# A nanobody against the GspE N-terminal domain

A histidine at the end of a helix, just before a glycine and a phenylalanine, marks this binding site. The target is a type II secretion system GspE N-terminal domain-containing protein from unclassified Candidatus Melainabacteria.

Target sequence: MTTKKYLLGEILISLGVLTEVQLNLALKKQEEMDAQGKEHKPIGQILLEHGFISPNDLIEAIKIQTKQKEPI

Starting nanobody: QVQLQESGGGLVQAGGSLRLSCAGSGRTSSIVITAWFRQAPGKEREFVSSIDWSDGSTVYRDSVKGRFTIARDNAANAVYLQMNSLKPEDTAVYYCAAILRGARENYWGQGTQVTVSS

Structure prediction before any mutation:
């Protein structure tokens, strides 16, 4: 990829509050829930519900993400 | 923290079964996910299965669906991986990992060898 909007999970890893294994397991759970036809949960909600990140961690990551403009 | 110990590995013929156990000690009440990974010689460690402690939901690598079953036994503070219809390509060292609420690192067992002969 030559241009990429950073995903929330990638930002959380870069902040040092989430490990790659934690993110990958949460993504697998999200994928399985979607495959079963359950209501889609955003990855940040799954991470919060499992206590992998704090609400403050999520807020900081969202601030970083929203400051990034999608390249044209 | 948490200490994990795998057991139940061994040598089995193709088509056979093994049951792996991942026994936890320490702050196990903080565990949110237990997962099995495996690593064959010369290959990268790969995900096998996981169980979510909050709702009991499970996830499987596609190549093991229908053959492997992960289950939790709260009374024994353990997670099991029942492996049926084993194939030579399942040969690997199997590791369990625990993901804890609020922790910034993962906890791993030492691994147990599974060897499937044709």
């Amino acid at each position: 990829m030559t241009t990429k909007k950073y995903l929330l999970g990638e930002i959380l890893i870069s902040l040092g509050v989430l490990t790659e294994v934690q993110l990958n397991l949460a993504l697998k759970k999200q994928e399985e829930m979607d495959a079963q036809g359950k209501e889609h949960k955003p990855i940040g909600q799954i991470l919060l519900e499992h206590g992998f990140i704090s609400p403050n961690d999520l807020i900081e990551a969202i601030k970083i993400q929203t400051k990034q403009k999608e390249p044209i | 923290q948490v200490q994990l110990q795998e057991s139940g590995g061994g040598l089995v013929q193709a088509g056979g079964s093994l049951r792996l156990s991942c026994a936890g000690s320490g702050r196990t009440s903080s565990i949110v996910i237990t997962a099995w990974f495996r690593q064959a010689p010369g290959k990268e460690r790969e995900f096998v299965s996981s169980i979510d402690w909050s709702d009991g939901s499970t996830v499987y690598r596609d190549s093991v669906k229908g053959r492997f079953t992960i289950a939790r036994d709260n009374a024994a503070n353990a997670v099991y991986l029942q492996m049926n219809s084993l194939k030579p390509e399942d040969t690997a060292v199997y590791y369990c990992a625990a993901i804890l609420r609020g922790a910034r690192e993962n906890y791993w067992g030492q691994g147990t060898q599974v060897t499937v002969s044709s």

Every structure here is modelled, and every effect is a computed assessment of the interface, not a measurement. Each trial mutates the reference, the best nanobody so far. Numbering is sequential along each chain and follows no antibody scheme.

## CDR3 and the target's Gly51 loop

Trial 1. The binder's Leu100 only grazes the target's Phe52. What happens with arginine in place of Leu100?

Result: The mutation is predicted to be damaging, and no reliable pose emerges. So faint an original contact explains little, though leucine may help shape CDR3.

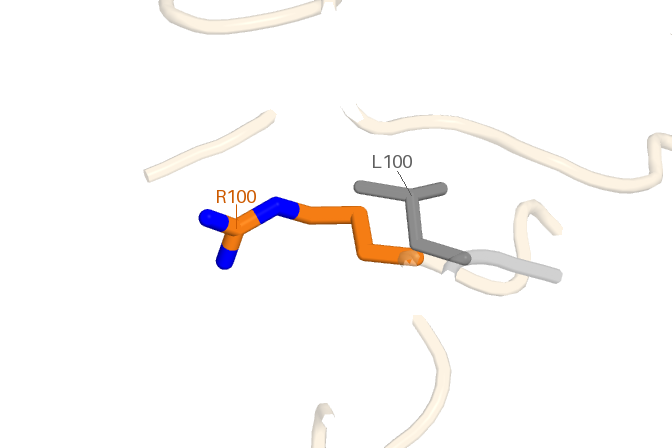
Arginine (orange) in place of Leu100 (gray), with no target residue, blue in other close-ups, near enough to draw. In every panel, a dashed line is a polar contact in that particular model; the text goes by what most predictions agree on, which may be fewer bonds.

Trial 2. The binder's Arg101 hydrogen-bonds to the target's Glu49 backbone and rests against His50 and Gly51. How does leucine in place of Arg101 fare?

Result: Severe damage is predicted, with no dependable pose. Leucine's side chain cannot donate a hydrogen bond, which may be part of the cost.

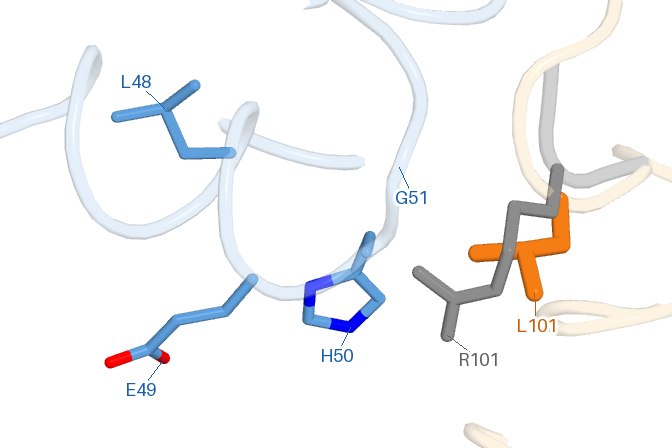
Leucine in place of Arg101, overlaid on the earlier pose, near the target's Glu49, His50 and Gly51.

Trial 3. What about glutamine in place of Arg101, facing the same target residues?

Result: This too is predicted to be severely damaging, and the pose is uncertain. Polarity alone seems insufficient, so arginine's reach or charge may matter.

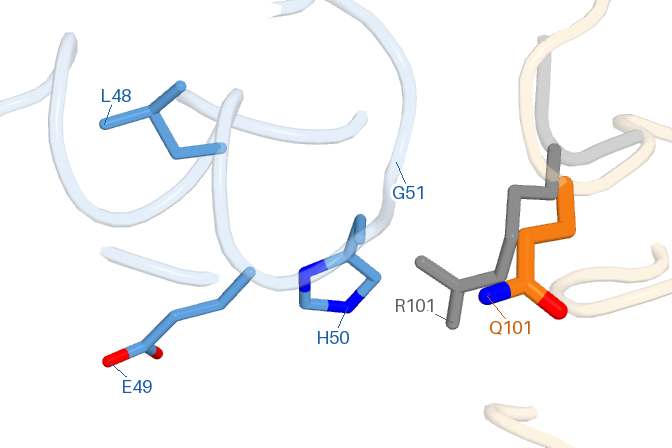
Glutamine in place of Arg101, near the target's Glu49, His50 and Gly51.

## The hydrophobic center

Trial 4. The binder's Ile99 lies against the target's Gln22, Leu25 and Phe52. What follows from valine in place of Ile99?

Result: Valine is predicted to be advantageous and joins the reference. It keeps those contacts and adds the target's Val21. The binder's Phe37 gains contact with the target's Leu25, and Arg104 with Thr19, while Ala103 loses its backbone hydrogen bond to Gln22 and Arg104 its salt bridge to Asp57. The smaller side chain may let the hydrophobic surfaces settle closer.

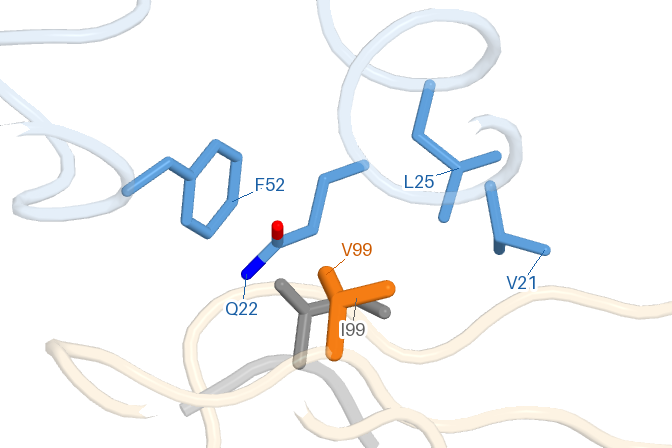
Valine in place of Ile99, among the target's Val21, Gln22, Leu25 and Phe52.

Trial 5. The binder's Ile33 contacts the target's Leu25, His50 and Phe52, and its Gly102 forms a backbone hydrogen bond with the target's Gly51. What do tyrosine in place of Ile33 and asparagine in place of Gly102 do together?

Result: The pair is predicted to be advantageous, and both are carried forward. Tyr33 keeps the old contacts, reaches the target's Ala26 and Lys29, and hydrogen-bonds to His50, while Asn102 preserves the backbone bond. The binder's Ala103 regains its bond to Gln22, but Asp52 stops packing against the target's Lys29, and Arg104 against Thr19. Tyrosine's broad ring and hydroxyl plausibly help, though neither mutation can be credited alone.

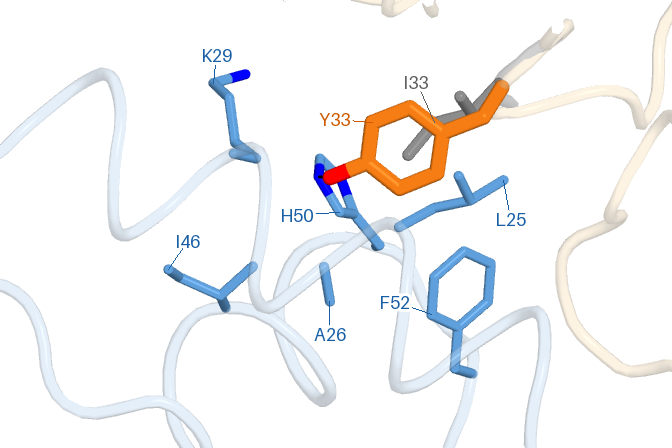
Tyrosine in place of Ile33, beside the target's Leu25, Ala26, Lys29, His50 and Phe52.

Trial 6. The binder's Val99 nestles among the target's Val21, Gln22, Leu25 and Phe52. What is the effect of lysine in place of Val99?

Result: The prediction is heavy damage, without a trustworthy pose. A long, charged side chain probably fits poorly in this largely nonpolar space.

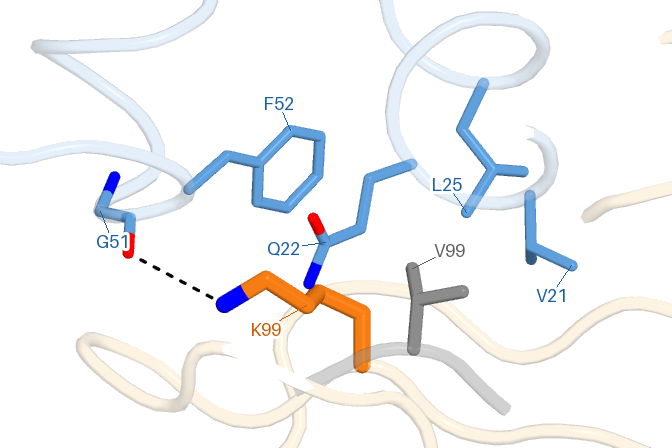
Lysine in place of Val99, near the target's Val21, Gln22, Leu25 and Phe52.

Trial 7. In CDR1, the binder's Val32 leans on the target's His50 and Phe52. How does serine in place of Val32 compare?

Result: Serine is predicted to be very damaging, and the pose becomes unreliable. Being smaller and polar, it likely covers the two rings less well.

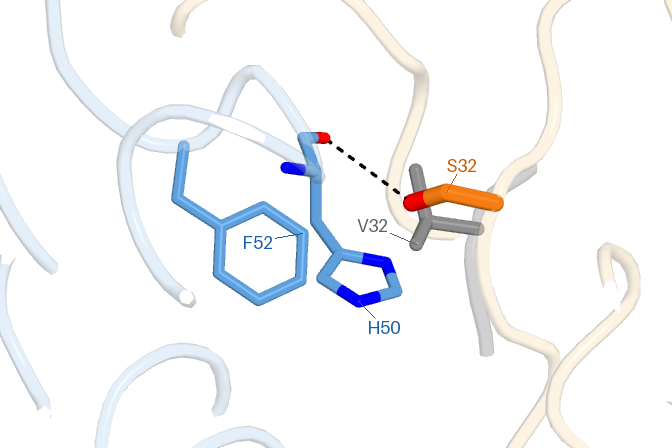
Serine in place of Val32, beside the target's His50 and Phe52.

## Polar contacts around the center

Trial 8. The binder's Asn106 hydrogen-bonds to the target's Thr19 and touches both Thr19 and Val21. What comes of aspartate in place of Asn106?

Result: Predicted to be advantageous, aspartate enters the reference. The contacts are unchanged and so do not explain the gain. A carboxylate may accept the hydrogen bond more strongly, and negative charge often suits the start of a helix, as found here on the target.

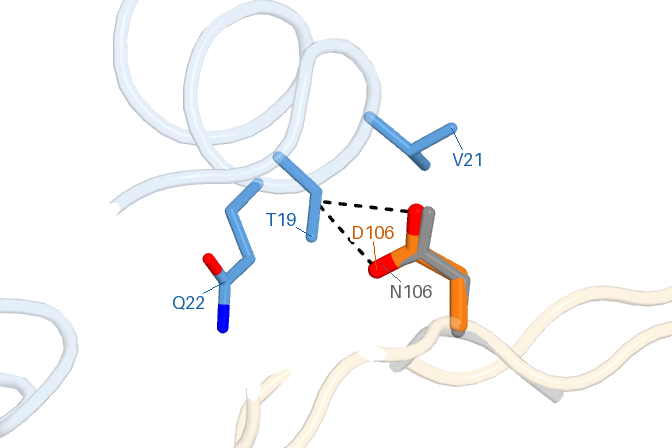
Aspartate in place of Asn106, near the target's Thr19, Val21 and Gln22.

Trial 9. The binder's Tyr33 spans the target's Leu25, Ala26, Lys29, His50 and Phe52, and the Leu100 backbone now hydrogen-bonds to the target's Gln22. What happens with asparagine in place of Tyr33 and valine in place of Leu100?

Result: Together they are predicted to be damaging. Asn33 touches only Phe52, and Val100 has no lasting contact. The binder's Val32 loses His50, and Val99 loses Val21 and Leu25, although the Glu105 backbone gains a bond to Gln22. Thinner central packing is a likely cause, but the two mutations cannot be separated.

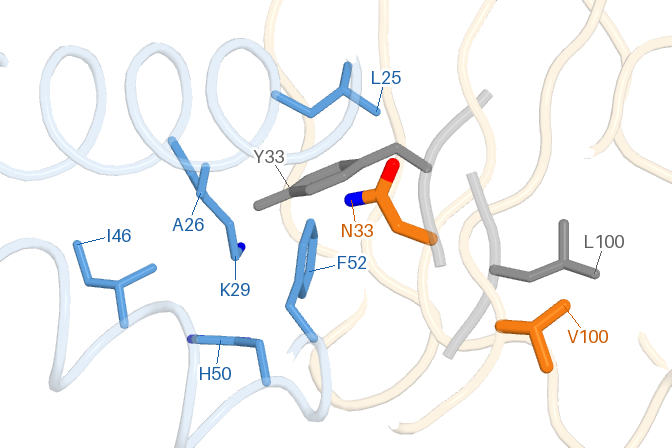
Asparagine in place of Tyr33, made alongside valine in place of Leu100, near the target's Leu25, His50 and Phe52.

Trial 10. In CDR2, the binder's Asp55 forms a salt bridge with the target's Lys29. How does threonine in place of Asp55 perform?

Result: It is predicted to be highly damaging, leaving no credible pose. Threonine is neutral, which suggests that the lysine needs this charged partner even with the binder's Asp52 nearby.

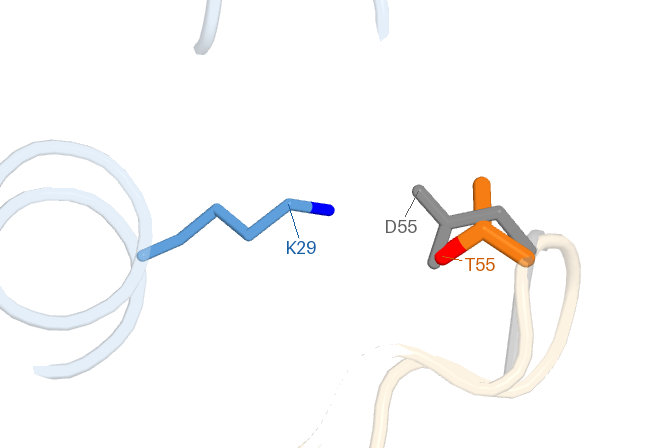
Threonine in place of Asp55, overlaid on the earlier pose, near the target's Lys29.

Trial 11. The binder's Ser57 hydrogen-bonds to the target's Lys29, next to the patch that Tyr33 covers from Leu25 to Phe52. What is the effect of isoleucine in place of Tyr33 with phenylalanine in place of Ser57?

Result: The combination is predicted to be tolerated, with little net change, and the reference stays. Ile33 contacts only the target's Leu25 and His50. Phe57 gives up the hydrogen bond but spreads across the target's Lys29, Glu32, Met33, Gln36 and Lys38. New packing at one position may offset losses at the other.

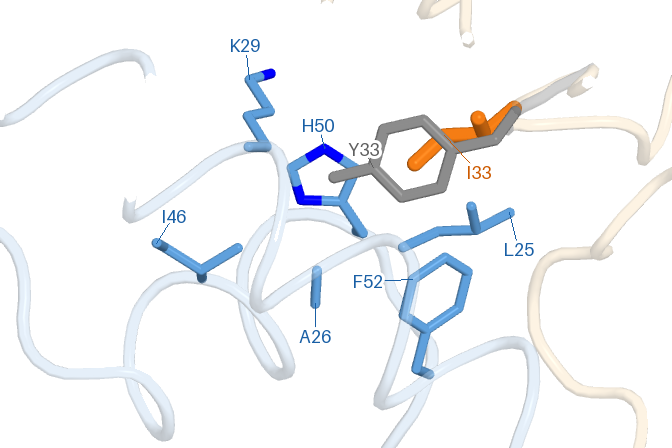
Isoleucine in place of Tyr33, near the target's Leu25, Lys29, His50 and Phe52.

## Along CDR3

Trial 12. In the current reference, the binder's Arg101 rests on the target's Gly51. What does valine in place of Arg101 do?

Result: Valine is predicted to be damaging. It just brushes His50 and Gly51, and the binder's Arg104 loses the salt bridge to the target's Asp57 that it had regained. Position 101 may therefore influence how its neighbors sit.

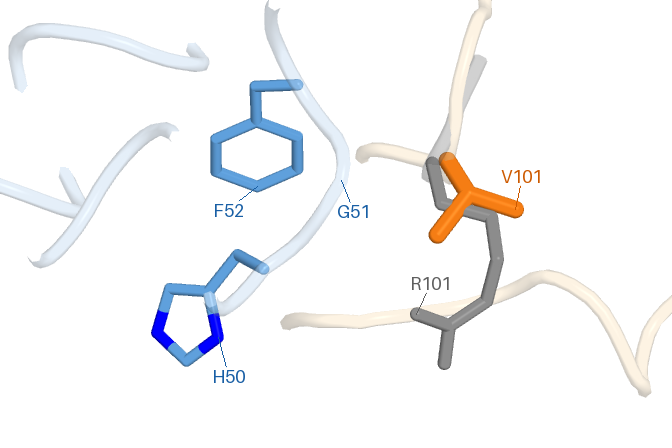
Valine in place of Arg101, near the target's His50, Gly51 and Phe52.

Trial 13. The binder's Asp106 hydrogen-bonds to the target's Thr19 and lies against Thr19 and Val21. What follows from glycine in place of Asp106?

Result: The mutation is predicted to be severely damaging. Gly106 makes no stable contact, and the binder's Arg101 slips off the target's Gly51. Removing the side chain probably both releases an anchor and loosens the loop.

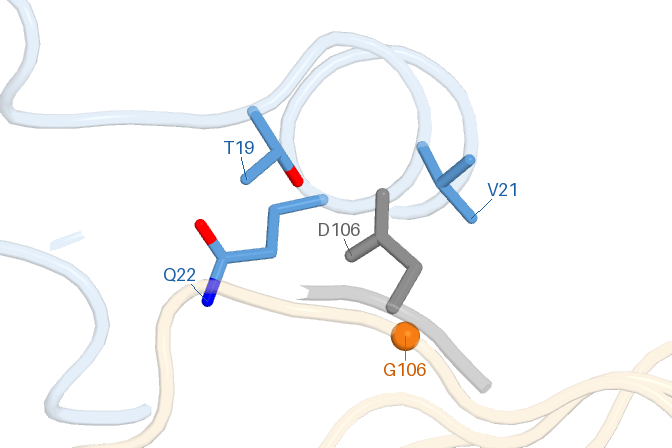
Glycine in place of Asp106, near the target's Thr19, Val21 and Gln22.

Trial 14. How does leucine in place of Arg101 fare in this reference, where the arginine's contact is with the target's Gly51?

Result: Severe damage is again predicted, with no reliable pose. The reference lacks the bond to the target's Glu49, so that bond cannot be the whole explanation. Arginine's length or charge may count, though the contacts do not show why valine costs less.

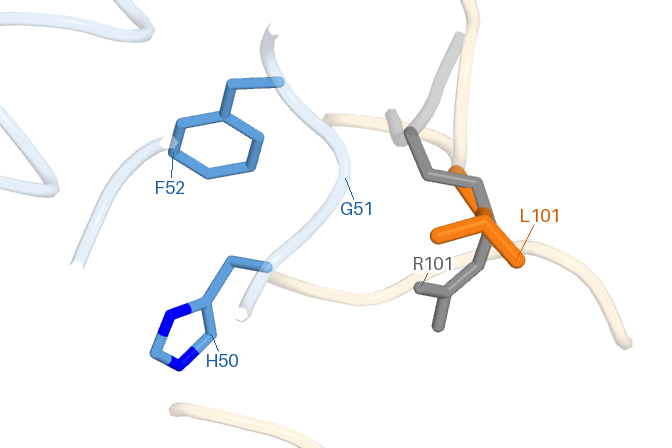
Leucine in place of Arg101, near the target's His50, Gly51 and Phe52.

Trial 15. The binder's Arg104 hydrogen-bonds to the target's Gly16 backbone, touches Val17 and forms a salt bridge with Asp57. What about lysine in place of Arg104?

Result: Although the charge is kept, lysine is predicted to be very damaging, and the pose is doubtful. Arginine's broad guanidinium group can probably bridge partners that a single amino group cannot.

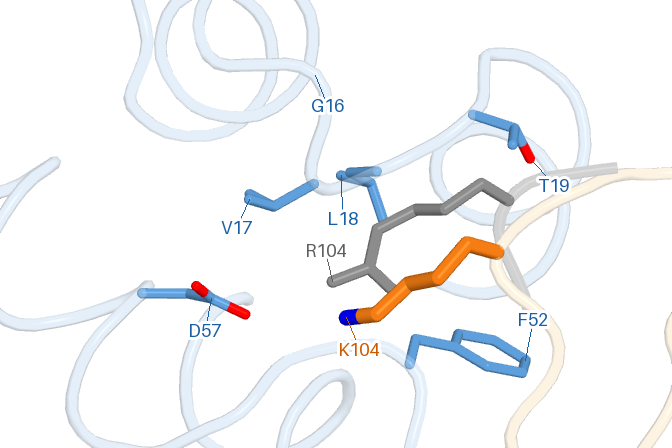
Lysine in place of Arg104, near the target's Gly16, Val17 and Asp57.

## Facing the target's Thr19, Leu25 and His50

Trial 16. The binder's Ala35 sits against the target's Leu25. What happens with tryptophan in place of Ala35?

Result: Tryptophan is predicted to be highly damaging, and no convincing pose is found. Its large ring likely crowds the target's helix.

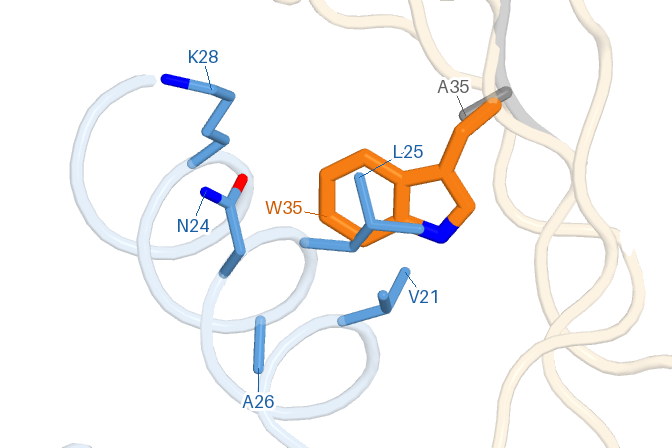
Tryptophan in place of Ala35, overlaid on the earlier pose, near the target's Val21, Leu25 and Lys28.

Trial 17. The binder's Glu105 only skims the target's Thr19. How does threonine in place of Glu105 compare?

Result: The predicted effect is severely damaging. Thr105 also skims Thr19, so the local contact offers no explanation. The binder's Arg101 regains its bond to the target's Glu49 backbone, but Tyr33 loses Ala26 and Lys29, and Phe37 loses Leu25, suggesting a wider shift.

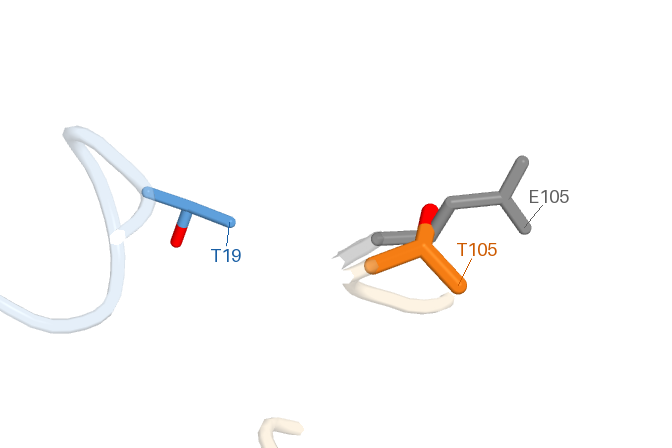
Threonine in place of Glu105, near the target's Thr19.

Trial 18. What comes of glutamine in place of Asp106, the binder's partner for the target's Thr19 and Val21?

Result: Glutamine is predicted to be very damaging. It keeps the Thr19 hydrogen bond and the Val21 contact but no longer packs against Thr19. The binder's Phe37 loses the target's Leu25, Val99 loses Val21, and Arg104 loses its salt bridge to Asp57. Since the shorter, equally neutral asparagine served earlier, extra length may be displacing the binder.

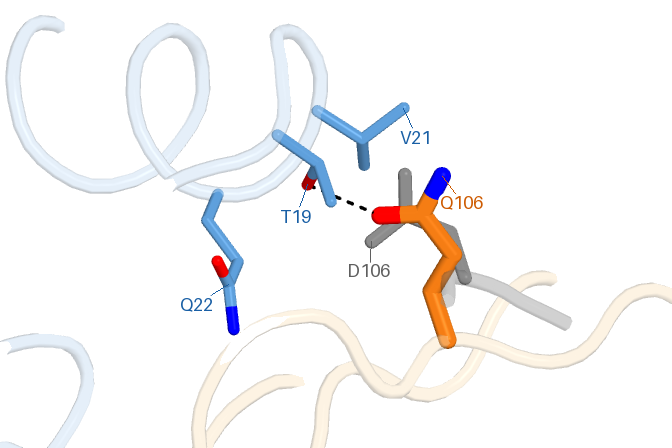
Glutamine in place of Asp106, near the target's Thr19, Val21 and Gln22.

Trial 19. In CDR2, the binder's Ser54 lightly brushes the target's His50. What does asparagine in place of Ser54 do?

Result: It is predicted to be tolerated, essentially neutral, and is not adopted. Asn54 has no persistent contact, consistent with a peripheral position.

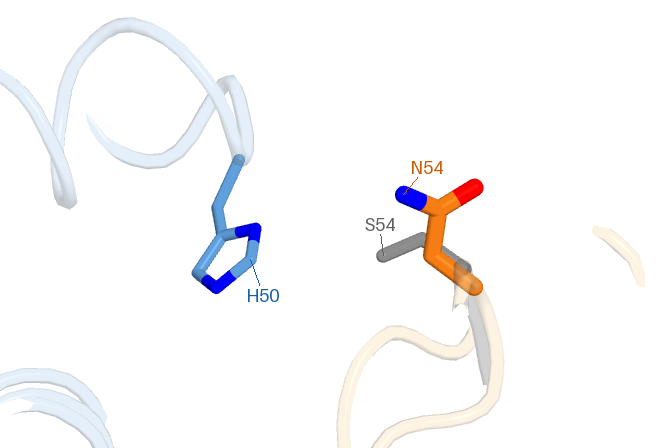
Asparagine in place of Ser54, near the target's His50.

## What this target wants from a binder

The best design is the reference set in trial 8, carrying Tyr33, Val99, Asn102 and Asp106. Its modelled interface is confident and is predicted to be far better than the starting one.

Final nanobody: QVQLQESGGGLVQAGGSLRLSCAGSGRTSSIVYTAWFRQAPGKEREFVSSIDWSDGSTVYRDSVKGRFTIARDNAANAVYLQMNSLKPEDTAVYYCAAVLRNAREDYWGQGTQVTVSS

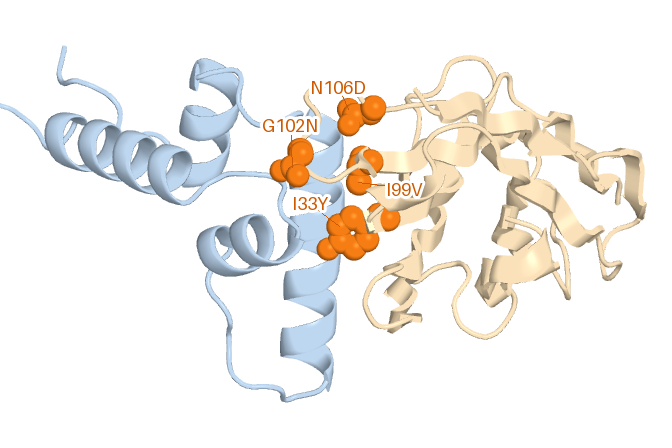
The final complex, with the target pale blue, the binder pale orange and the changed side chains as orange spheres.

The predictions favor closely fitted nonpolar cover for the target's Val21, Leu25 and Phe52: valine at binder positions 32 and 99 and a small residue at 35, with framework Phe37 and Phe47 also against Leu25. Tyrosine at 33 adds broad packing and a bond to the target's His50, although it was never tested alone.

Around that center, they favor specific polar partners. The binder's Asp52 and Asp55 pair with the target's Lys29, Arg104 links Gly16 and Asp57, and a short, acidic Asp106 meets Thr19. Arginine is preferred at binder position 101, beside the CDR3 backbone bonds to the target's Gly51 and Gln22.

They disfavor positive charge at binder positions 99 and 100, a small polar residue at 32, bulk at 35, loss of charge at 55, lysine at 104, and glycine or glutamine at 106. Even a faint contact is no guarantee that a position is free to change: Ser54 tolerates asparagine, but replacing Leu100 or Glu105 is predicted to carry a cost.